The target is a DUF281 domain-containing protein from Caenorhabditis.

Target sequence: MLPFKLLFHLCLFNFAESCLKIRYPGPPKCECPSLLLNWENFKEYDVTGVVRDGESHISSFPLLVLEDENCTVSMYCSGDQELVVFDTDKTHEFLNYPADGMCDPYTQKWLIGDNEGTLITVNRLYGICWKLLNQQPPVTQVPVTPEPACSNCELADFEKQDMHGINFGYLWPYIYTEDGCISMDMICERTDDLECRDVEIYAENYDGNFPIATYKNATFASVRLVCDSRGFRLHYNSIMEIGMLKCMFTDCR

Starting minibinder: MPKMSPERLMRLAKATVKYIKRKRANGEYDDSLADAEQLLGVLIEYRLENGLDDDAEKVIEIYLS

Structure prediction before any mutation:
Amino acid sequence: MLPFKLLFHLCLFNFAESCLKIRYPGPPKCECPSLLLNWENFKEYDVTGVVRDGESHISSFPLLVLEDENCTVSMYCSGDQELVVFDTDKTHEFLNYPADGMCDPYTQKWLIGDNEGTLITVNRLYGICWKLLNQQPPVTQVPVTPEPACSNCELADFEKQDMHGINFGYLWPYIYTEDGCISMDMICERTDDLECRDVEIYAENYDGNFPIATYKNATFASVRLVCDSRGFRLHYNSIMEIGMLKCMFTDCR
Amino acid sequence: MPKMSPERLMRLAKATVKYIKRKRANGEYDDSLADAEQLLGVLIEYRLENGLDDDAEKVIEIYLS
Repeated sequence: MLPFKLLFHLCLFNFAESCLKIRYPGPPKCECPSLLLNWENFKEYDVTGVVRDGESHISSFPLLVLEDENCTVSMYCSGDQELVVFDTDKTHEFLNYPADGMCDPYTQKWLIGDNEGTLITVNRLYGICWKLLNQQPPVTQVPVTPEPACSNCELADFEKQDMHGINFGYLWPYIYTEDGCISMDMICERTDDLECRDVEIYAENYDGNFPIATYKNATFASVRLVCDSRGFRLHYNSIMEIGMLKCMFTDCR
Repeated sequence: MPKMSPERLMRLAKATVKYIKRKRANGEYDDSLADAEQLLGVLIEYRLENGLDDDAEKVIEIYLS
């Protein structure tokens, strides 16, 4: 028996029509409108608030991916660019988050999850990618903020291992946290595609050698390490000052 | 730091998608799933530095399939 709360969410998500699926004809085709902006046409559409003389800068245009016969959508910007989605007389800022959602085939409007988890309705899906270059100069009353100490970091070394069938290292480039700290993704992977019962990442500091990632029945493992706020070394949770990293592959077949 | 070839990036991305889908299908929402989801996002964005826009689109298509 499904919990009543779960049944309620499923019916809402599928517009209650899923609860009556065998008695109704299938939904109409998904034909929710979208628009690919480019450098030649963007001025023909309302991008109010982002394209102003000297204060706004469009860096590029987002990627649009449609799936499930145009019923599912993802729209996003690459890199550290920020997504802005437009709708009639409203603007929705997604920051670094994608605009993901689905087409309501009965209203032909997009239902998009915003970066706070609220569903918004978008009549025509289009947007831009921008870097907030103009926001830094116009905020001249903000004092020069020094780079946080953690924007530079001494990376951990890797323990030497037999490299037969394996590879490991940091994934470049690094990513800054919201506080401006360096973060690095550490990857352990099979180069021969054998699936292992366990793929583990170990971190060593003065206190010992600790597992920081365990992937079961996998060909890889990964973990994100963050520079300590003092800018000294990478850490993982309470495991501070990591000096050495190691991959462990168990029972690979 | 060694750069990953386009082939290794695609292999890693496919392995990451497979892992995520399996964990979600099994209802196993743990730290490894969260880490894999973060990694997938990074792998899609990695295309800009290495000119892998077409490969990033393929990864997205596989993830959404």

All structures and binding effects described here are computed, and none has been measured.

Our calculations indicate that lysine in place of Arg8 and asparagine in place of Ala15, both in the binder's first helix, are together neutral toward complex formation. Position 8 loses its salt bridge to target Glu189, while Asn15 trades packing on target Phe220 for hydrogen bonds to Asp193 and Thr219. These changes may offset each other. The starting design remains the parent, on which the next candidate is built.

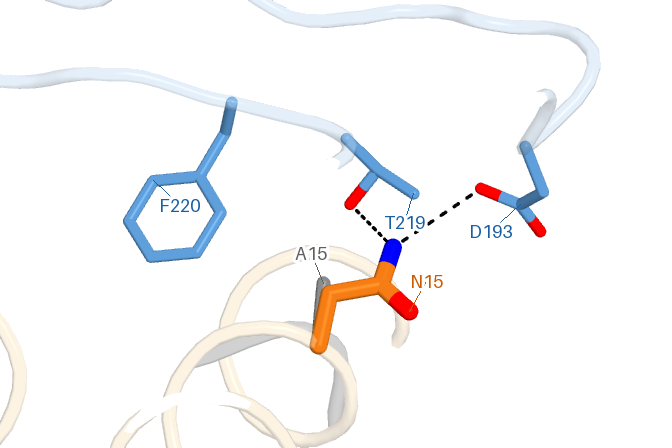
Asparagine (orange) in place of Ala15 (gray), with target Asp193, Thr219 and Phe220 (blue). In every panel, a dashed line is a polar contact in that particular model; only those that persist from model to model count as bonds in the text.

With valine in place of Leu12 and glutamate in place of Leu39, predicted binding is far weaker than the parent's. The leucines reach from the first and second helices to cover target Ile187 and Phe220. The candidate cannot be placed reliably, plausibly because a shorter side chain and a charge suit this hydrophobic patch poorly.

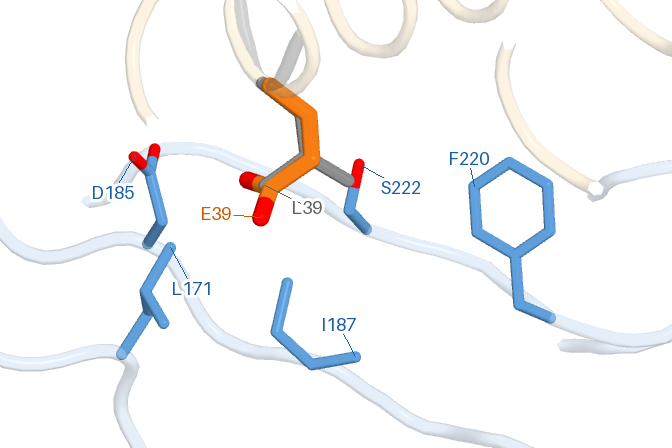
Glutamate in place of Leu39, with target Asp185, Ile187 and Phe220.

Should the binder carry phenylalanine in place of Tyr19 and methionine in place of Arg22, its affinity is expected to fall. Phe19 keeps the first helix's contacts with target Tyr215, Ala218 and Phe220. The likelier cost is Met22, which only grazes target Lys216, whereas arginine pairs with Glu195 and hydrogen-bonds to the backbone of Lys216 and Asn217.

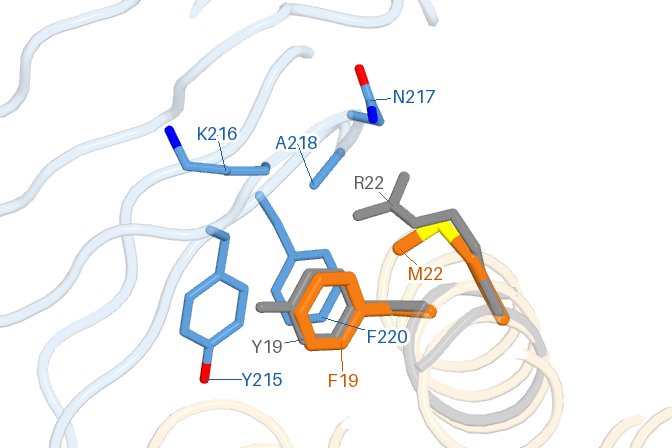
Phenylalanine in place of Tyr19 and methionine in place of Arg22, with target Tyr215, Lys216 and Asn217.

The binder is modified with isoleucine in place of Pro2 and tyrosine in place of Arg8, and its predicted affinity rises. In the N-terminal loop, where proline has no lasting contact, Ile2 lies against target Phe168, Gly169 and Leu171 and forms backbone hydrogen bonds with Tyr170 and Trp172. Having a backbone NH, which proline lacks, may help. Tyr8 holds target Glu189 by a hydrogen bond instead of a salt bridge. This candidate becomes the parent.

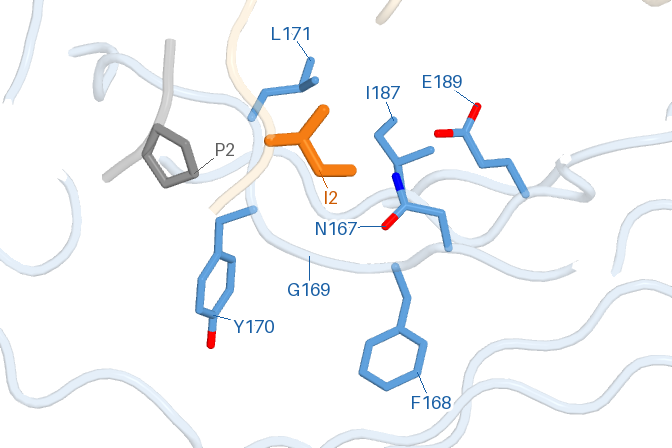
Isoleucine in place of Pro2, with target Phe168, Gly169, Tyr170 and Leu171.

Glycine in place of Leu12 and phenylalanine in place of Tyr19 probably leave the binder holding the target far less tightly, as modelled. Position 12 loses its contact, which in this parent is with target Leu171, and glycine may also loosen the helix. Phe19 again keeps the ring's partners, though a cost from the missing hydroxyl cannot be excluded.

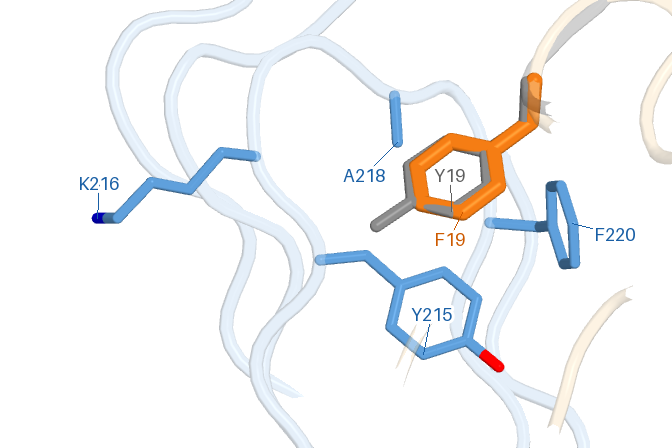
Phenylalanine in place of Tyr19, with target Tyr215, Ala218 and Phe220.

Calculations indicate that serine in place of Met4, tyrosine in place of Thr16 and histidine in place of Asp55 strongly disfavor complex formation. Ser4 exchanges packing on target Leu171 and Trp172 for a hydrogen bond to the Trp172 backbone. Tyr16 stays on target Phe220 and adds a hydrogen bond to Ser222, while position 55, in the third helix, remains out of contact. The binder docks differently, perhaps because of lost loop packing or the bulk of Tyr16.

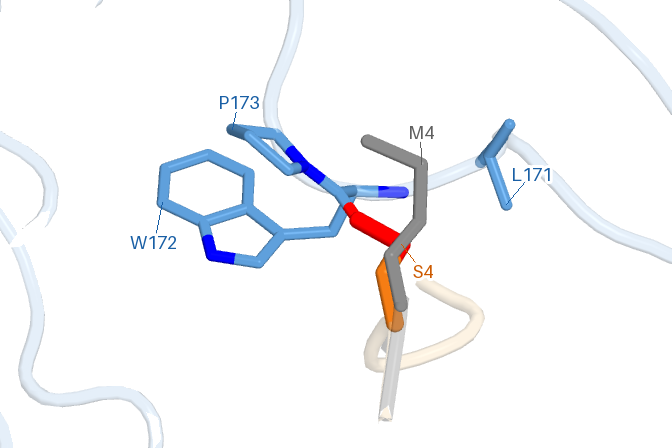
Serine in place of Met4, with target Leu171, Trp172 and Pro173.

With glutamine in place of Tyr19 and methionine in place of Ala36, computed binding is much weaker than the parent's. Gln19 hydrogen-bonds to the backbone of target Asn217 but gives up Tyr215 and Phe220. Met36 still touches target Tyr215, without alanine's backbone hydrogen bond. The binder adopts a different pose, suggesting that the contacts around this tyrosine help orient it.

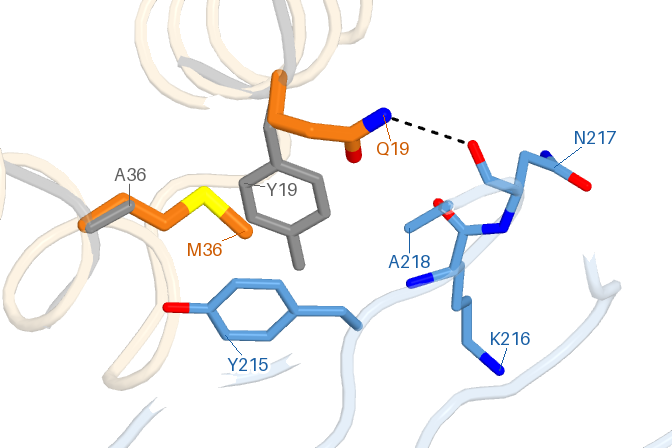
Glutamine in place of Tyr19 and methionine in place of Ala36, with target Tyr215, Asn217 and Ala218.

Should the second helix carry asparagine in place of Asp35 and glutamine in place of Val42, affinity is predicted to rise. Asn35 stays against target Tyr215 and gains a hydrogen bond to the Ser222 backbone, possibly because an amide can donate where a carboxylate cannot. Gln42 rests on target Ile175, as valine does. Although binder Ile2 loses its contacts with target Leu171 and Trp172, this candidate becomes the parent.

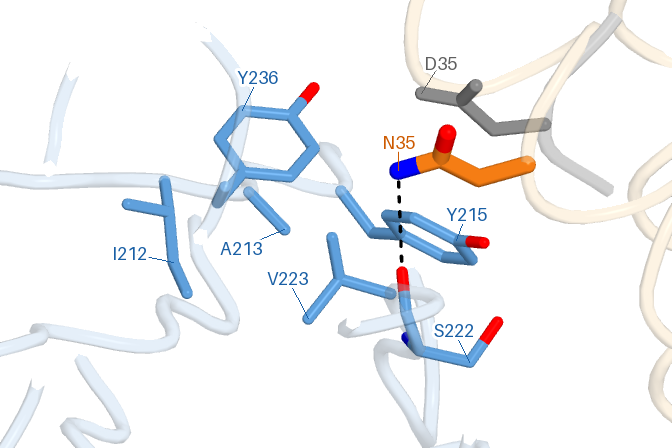
Asparagine in place of Asp35, with target Tyr215, Ser222 and Val223.

The second helix takes tyrosine in place of Gln38, isoleucine in place of Tyr46 and aspartate in place of Glu49, and predicted affinity falls. Tyr38 keeps the contacts with target Arg224, Ile46 touches target Leu171 as well as Pro173, and position 49 stays off the interface. The contacts do not explain the decline.

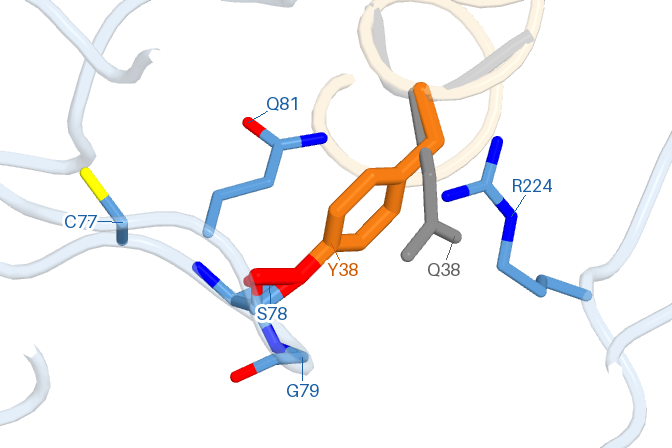
Tyrosine in place of Gln38, with target Cys77, Gln81 and Arg224.

Glutamate in place of Lys3 and leucine in place of Arg11 are expected to leave the binder less tightly bound. Position 3 has no persistent contact either way, and position 11 loses only a glancing one with target Glu189. Both mutations make the binder more negative, which may be unfavorable against an acidic target.

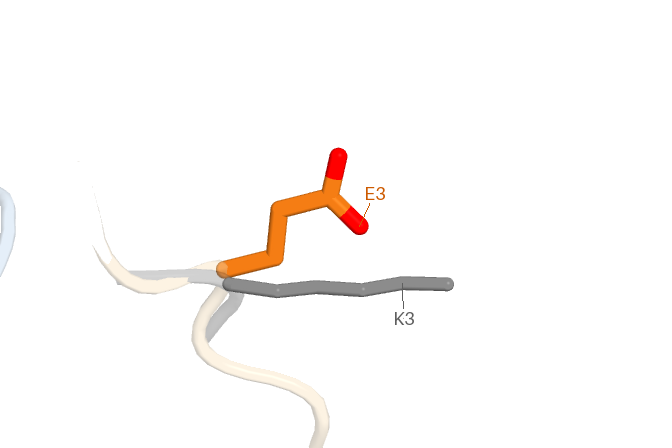
Glutamate in place of Lys3, with no target residue near enough to draw.

Our calculations indicate that tryptophan in place of Tyr8 and valine in place of Gln42 disfavor complex formation. Trp8 keeps a hydrogen bond to target Glu189 and also reaches Leu171, while Val42 stays on target Ile175. As the pose shifts, binder Ile2 loses its backbone pairing with target Tyr170, which may outweigh the added packing.

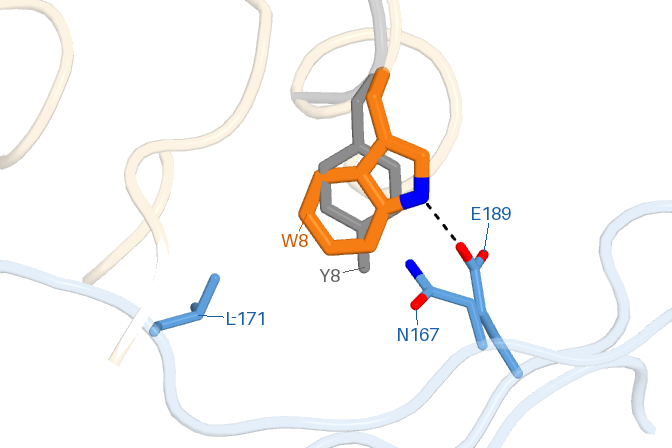
Tryptophan in place of Tyr8, with target Asn167, Leu171 and Glu189.

With valine in place of Met1 and phenylalanine in place of Ala36, modelled binding is far weaker, and no dependable pose emerges. In the parent, Met1 lies against target Tyr170, Trp172 and Met184, and the backbone of binder Ala36 hydrogen-bonds to target Tyr215. Valine may be too short for the first site, or phenylalanine too large for the second.

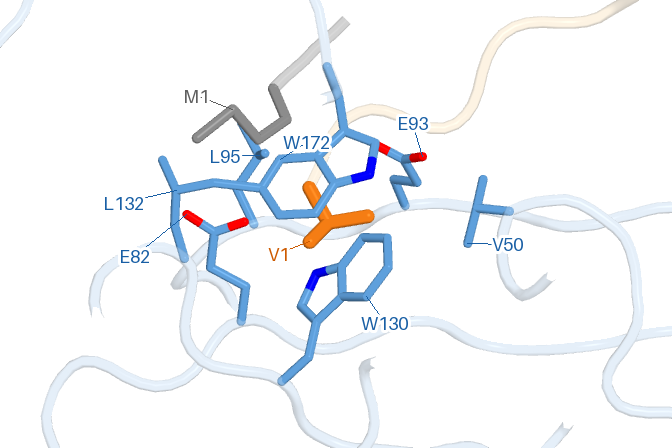
Valine in place of Met1, with target Trp130, Leu132 and Trp172.

Should the binder carry phenylalanine in place of Tyr8 and histidine in place of Tyr19, its predicted affinity drops sharply. Phe8 loses the hydrogen bond to target Glu189 but lies against it and Leu171. The smaller, more polar His19 keeps target Tyr215 and Phe220 but loses Ala218, and binder Arg22 lets go of the target's Lys216 backbone. Disturbance around position 19 could account for the drop.

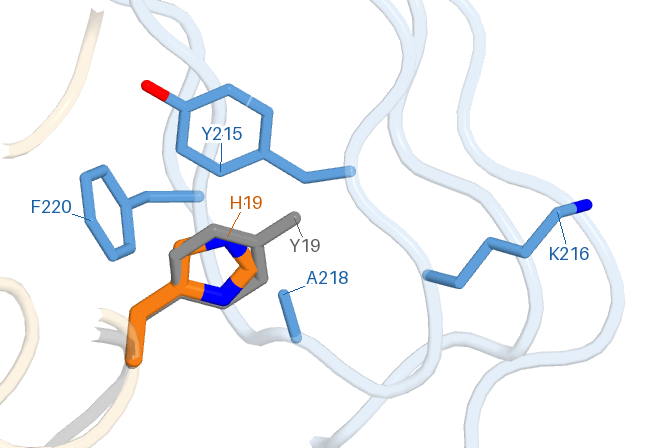
Histidine in place of Tyr19, with target Tyr215, Ala218 and Phe220.

The binder receives aspartate in place of Leu12, methionine in place of Ala15 and glutamate in place of Asn35, and its computed affinity falls steeply, leaving the pose uncertain. The parent's Leu12 and Ala15 border target Phe220, and its Asn35 bonds to the backbone of target Ser222. Charge beside a hydrophobic patch, crowding and loss of the amide could each contribute.

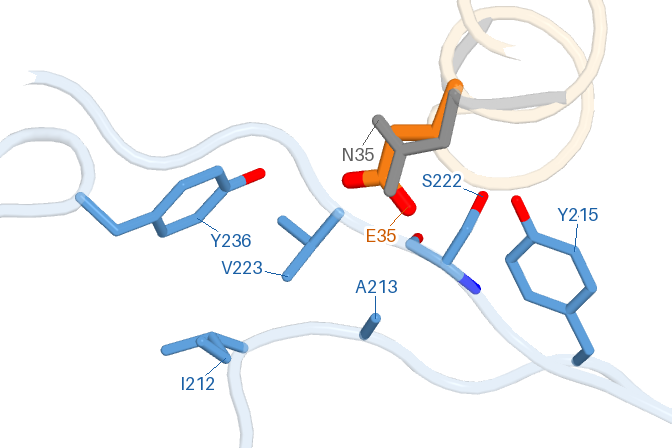
Glutamate in place of Asn35, with target Tyr215, Ser222 and Val223.

By prediction, phenylalanine in place of Leu43 and alanine in place of Glu49 leave the binder less tightly bound. Position 43 loses a marginal contact with target Leu171, and position 49 has no steady partner before or after. These small changes in the second helix offer no clear explanation.

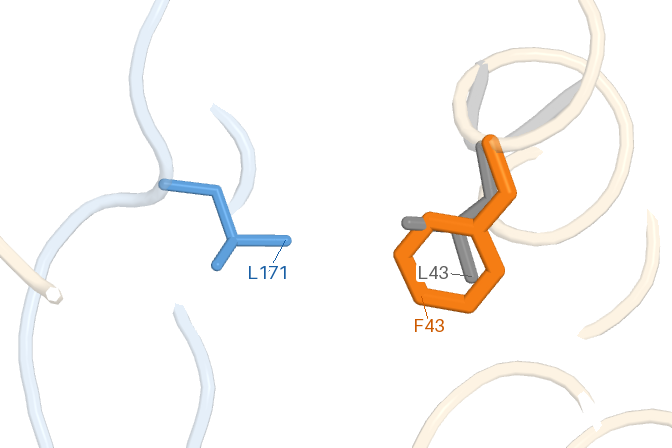
Phenylalanine in place of Leu43, with target Leu171.

Calculations indicate that leucine in place of Tyr8, tryptophan in place of Arg22 and isoleucine in place of Leu39 strongly disfavor complex formation. No trustworthy pose results. Leucine cannot make the parent's hydrogen bond to target Glu189, nor tryptophan its salt bridge to Glu195. The β-branched Ile39 may also fit less well against target Asp185 and Ile187.

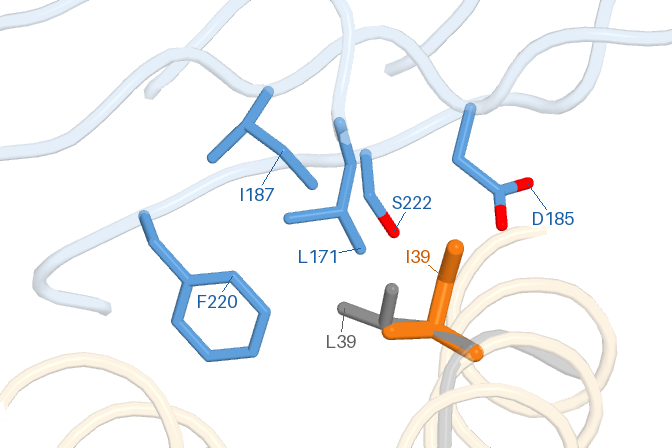
Isoleucine in place of Leu39, with target Asp185, Ile187 and Phe220.

With phenylalanine in place of Tyr8, methionine in place of Arg47 and leucine in place of Tyr63, predicted binding is stronger than the parent's. Phe8 gives up the hydrogen bond to target Glu189 and adds packing on Leu171, while binder Leu12 and Leu39 settle onto target Phe220. Positions 47 and 63, in the second and third helices, have no steady target contact but might influence how the helices sit. Phe8 is evidently tolerated here, which points to His19 as the likelier liability in their earlier pairing. All three mutations are kept.

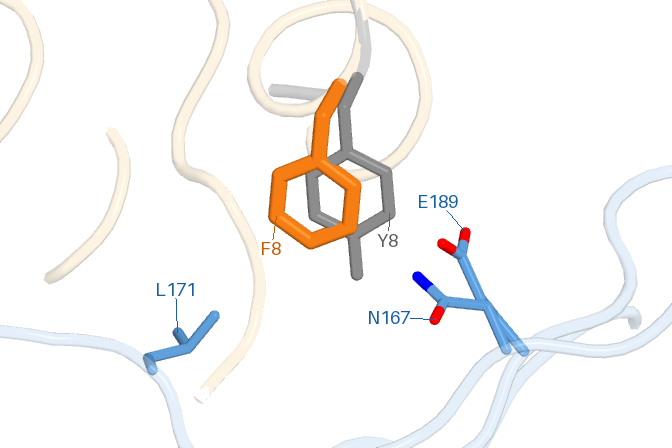
Phenylalanine in place of Tyr8, with target Asn167, Leu171 and Glu189.

This candidate is the best overall and is predicted to bind far better than the starting design, from which it differs by Ile2, Phe8, Asn35, Gln42, Met47 and Leu63.

Final sequence: MIKMSPEFLMRLAKATVKYIKRKRANGEYDDSLANAEQLLGQLIEYMLENGLDDDAEKVIEILLS

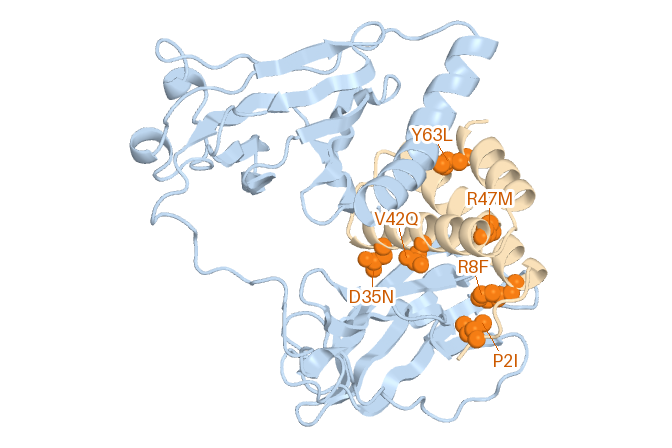
The final complex, with the target pale blue, the binder pale orange and side chains that differ from the start as orange spheres.

The predictions favor a binder that covers target Ile187 and Phe220 with leucines at 12 and 39, alongside small residues at 15 and 16. They favor Tyr19 across target Tyr215, Ala218 and Phe220, and Arg22 for target Glu195 and the Lys216 and Asn217 backbone. Around target Tyr215, the preferred binder has a neutral amide at 35 and alanine at 36. Its N-terminal Met1, Ile2 and Met4 supply hydrophobic packing, with the Ile2 backbone paired to target Tyr170, and phenylalanine or tyrosine at 8 lies against target Glu189.

Since mutations are always tested in combination, these single-position preferences are inferences. On that basis, the predictions argue against acidic residues at 12, 35 or 39, glycine at 12, bulk at 16 or 36, shortening the N-terminal methionines, and replacing Tyr19 or Arg22.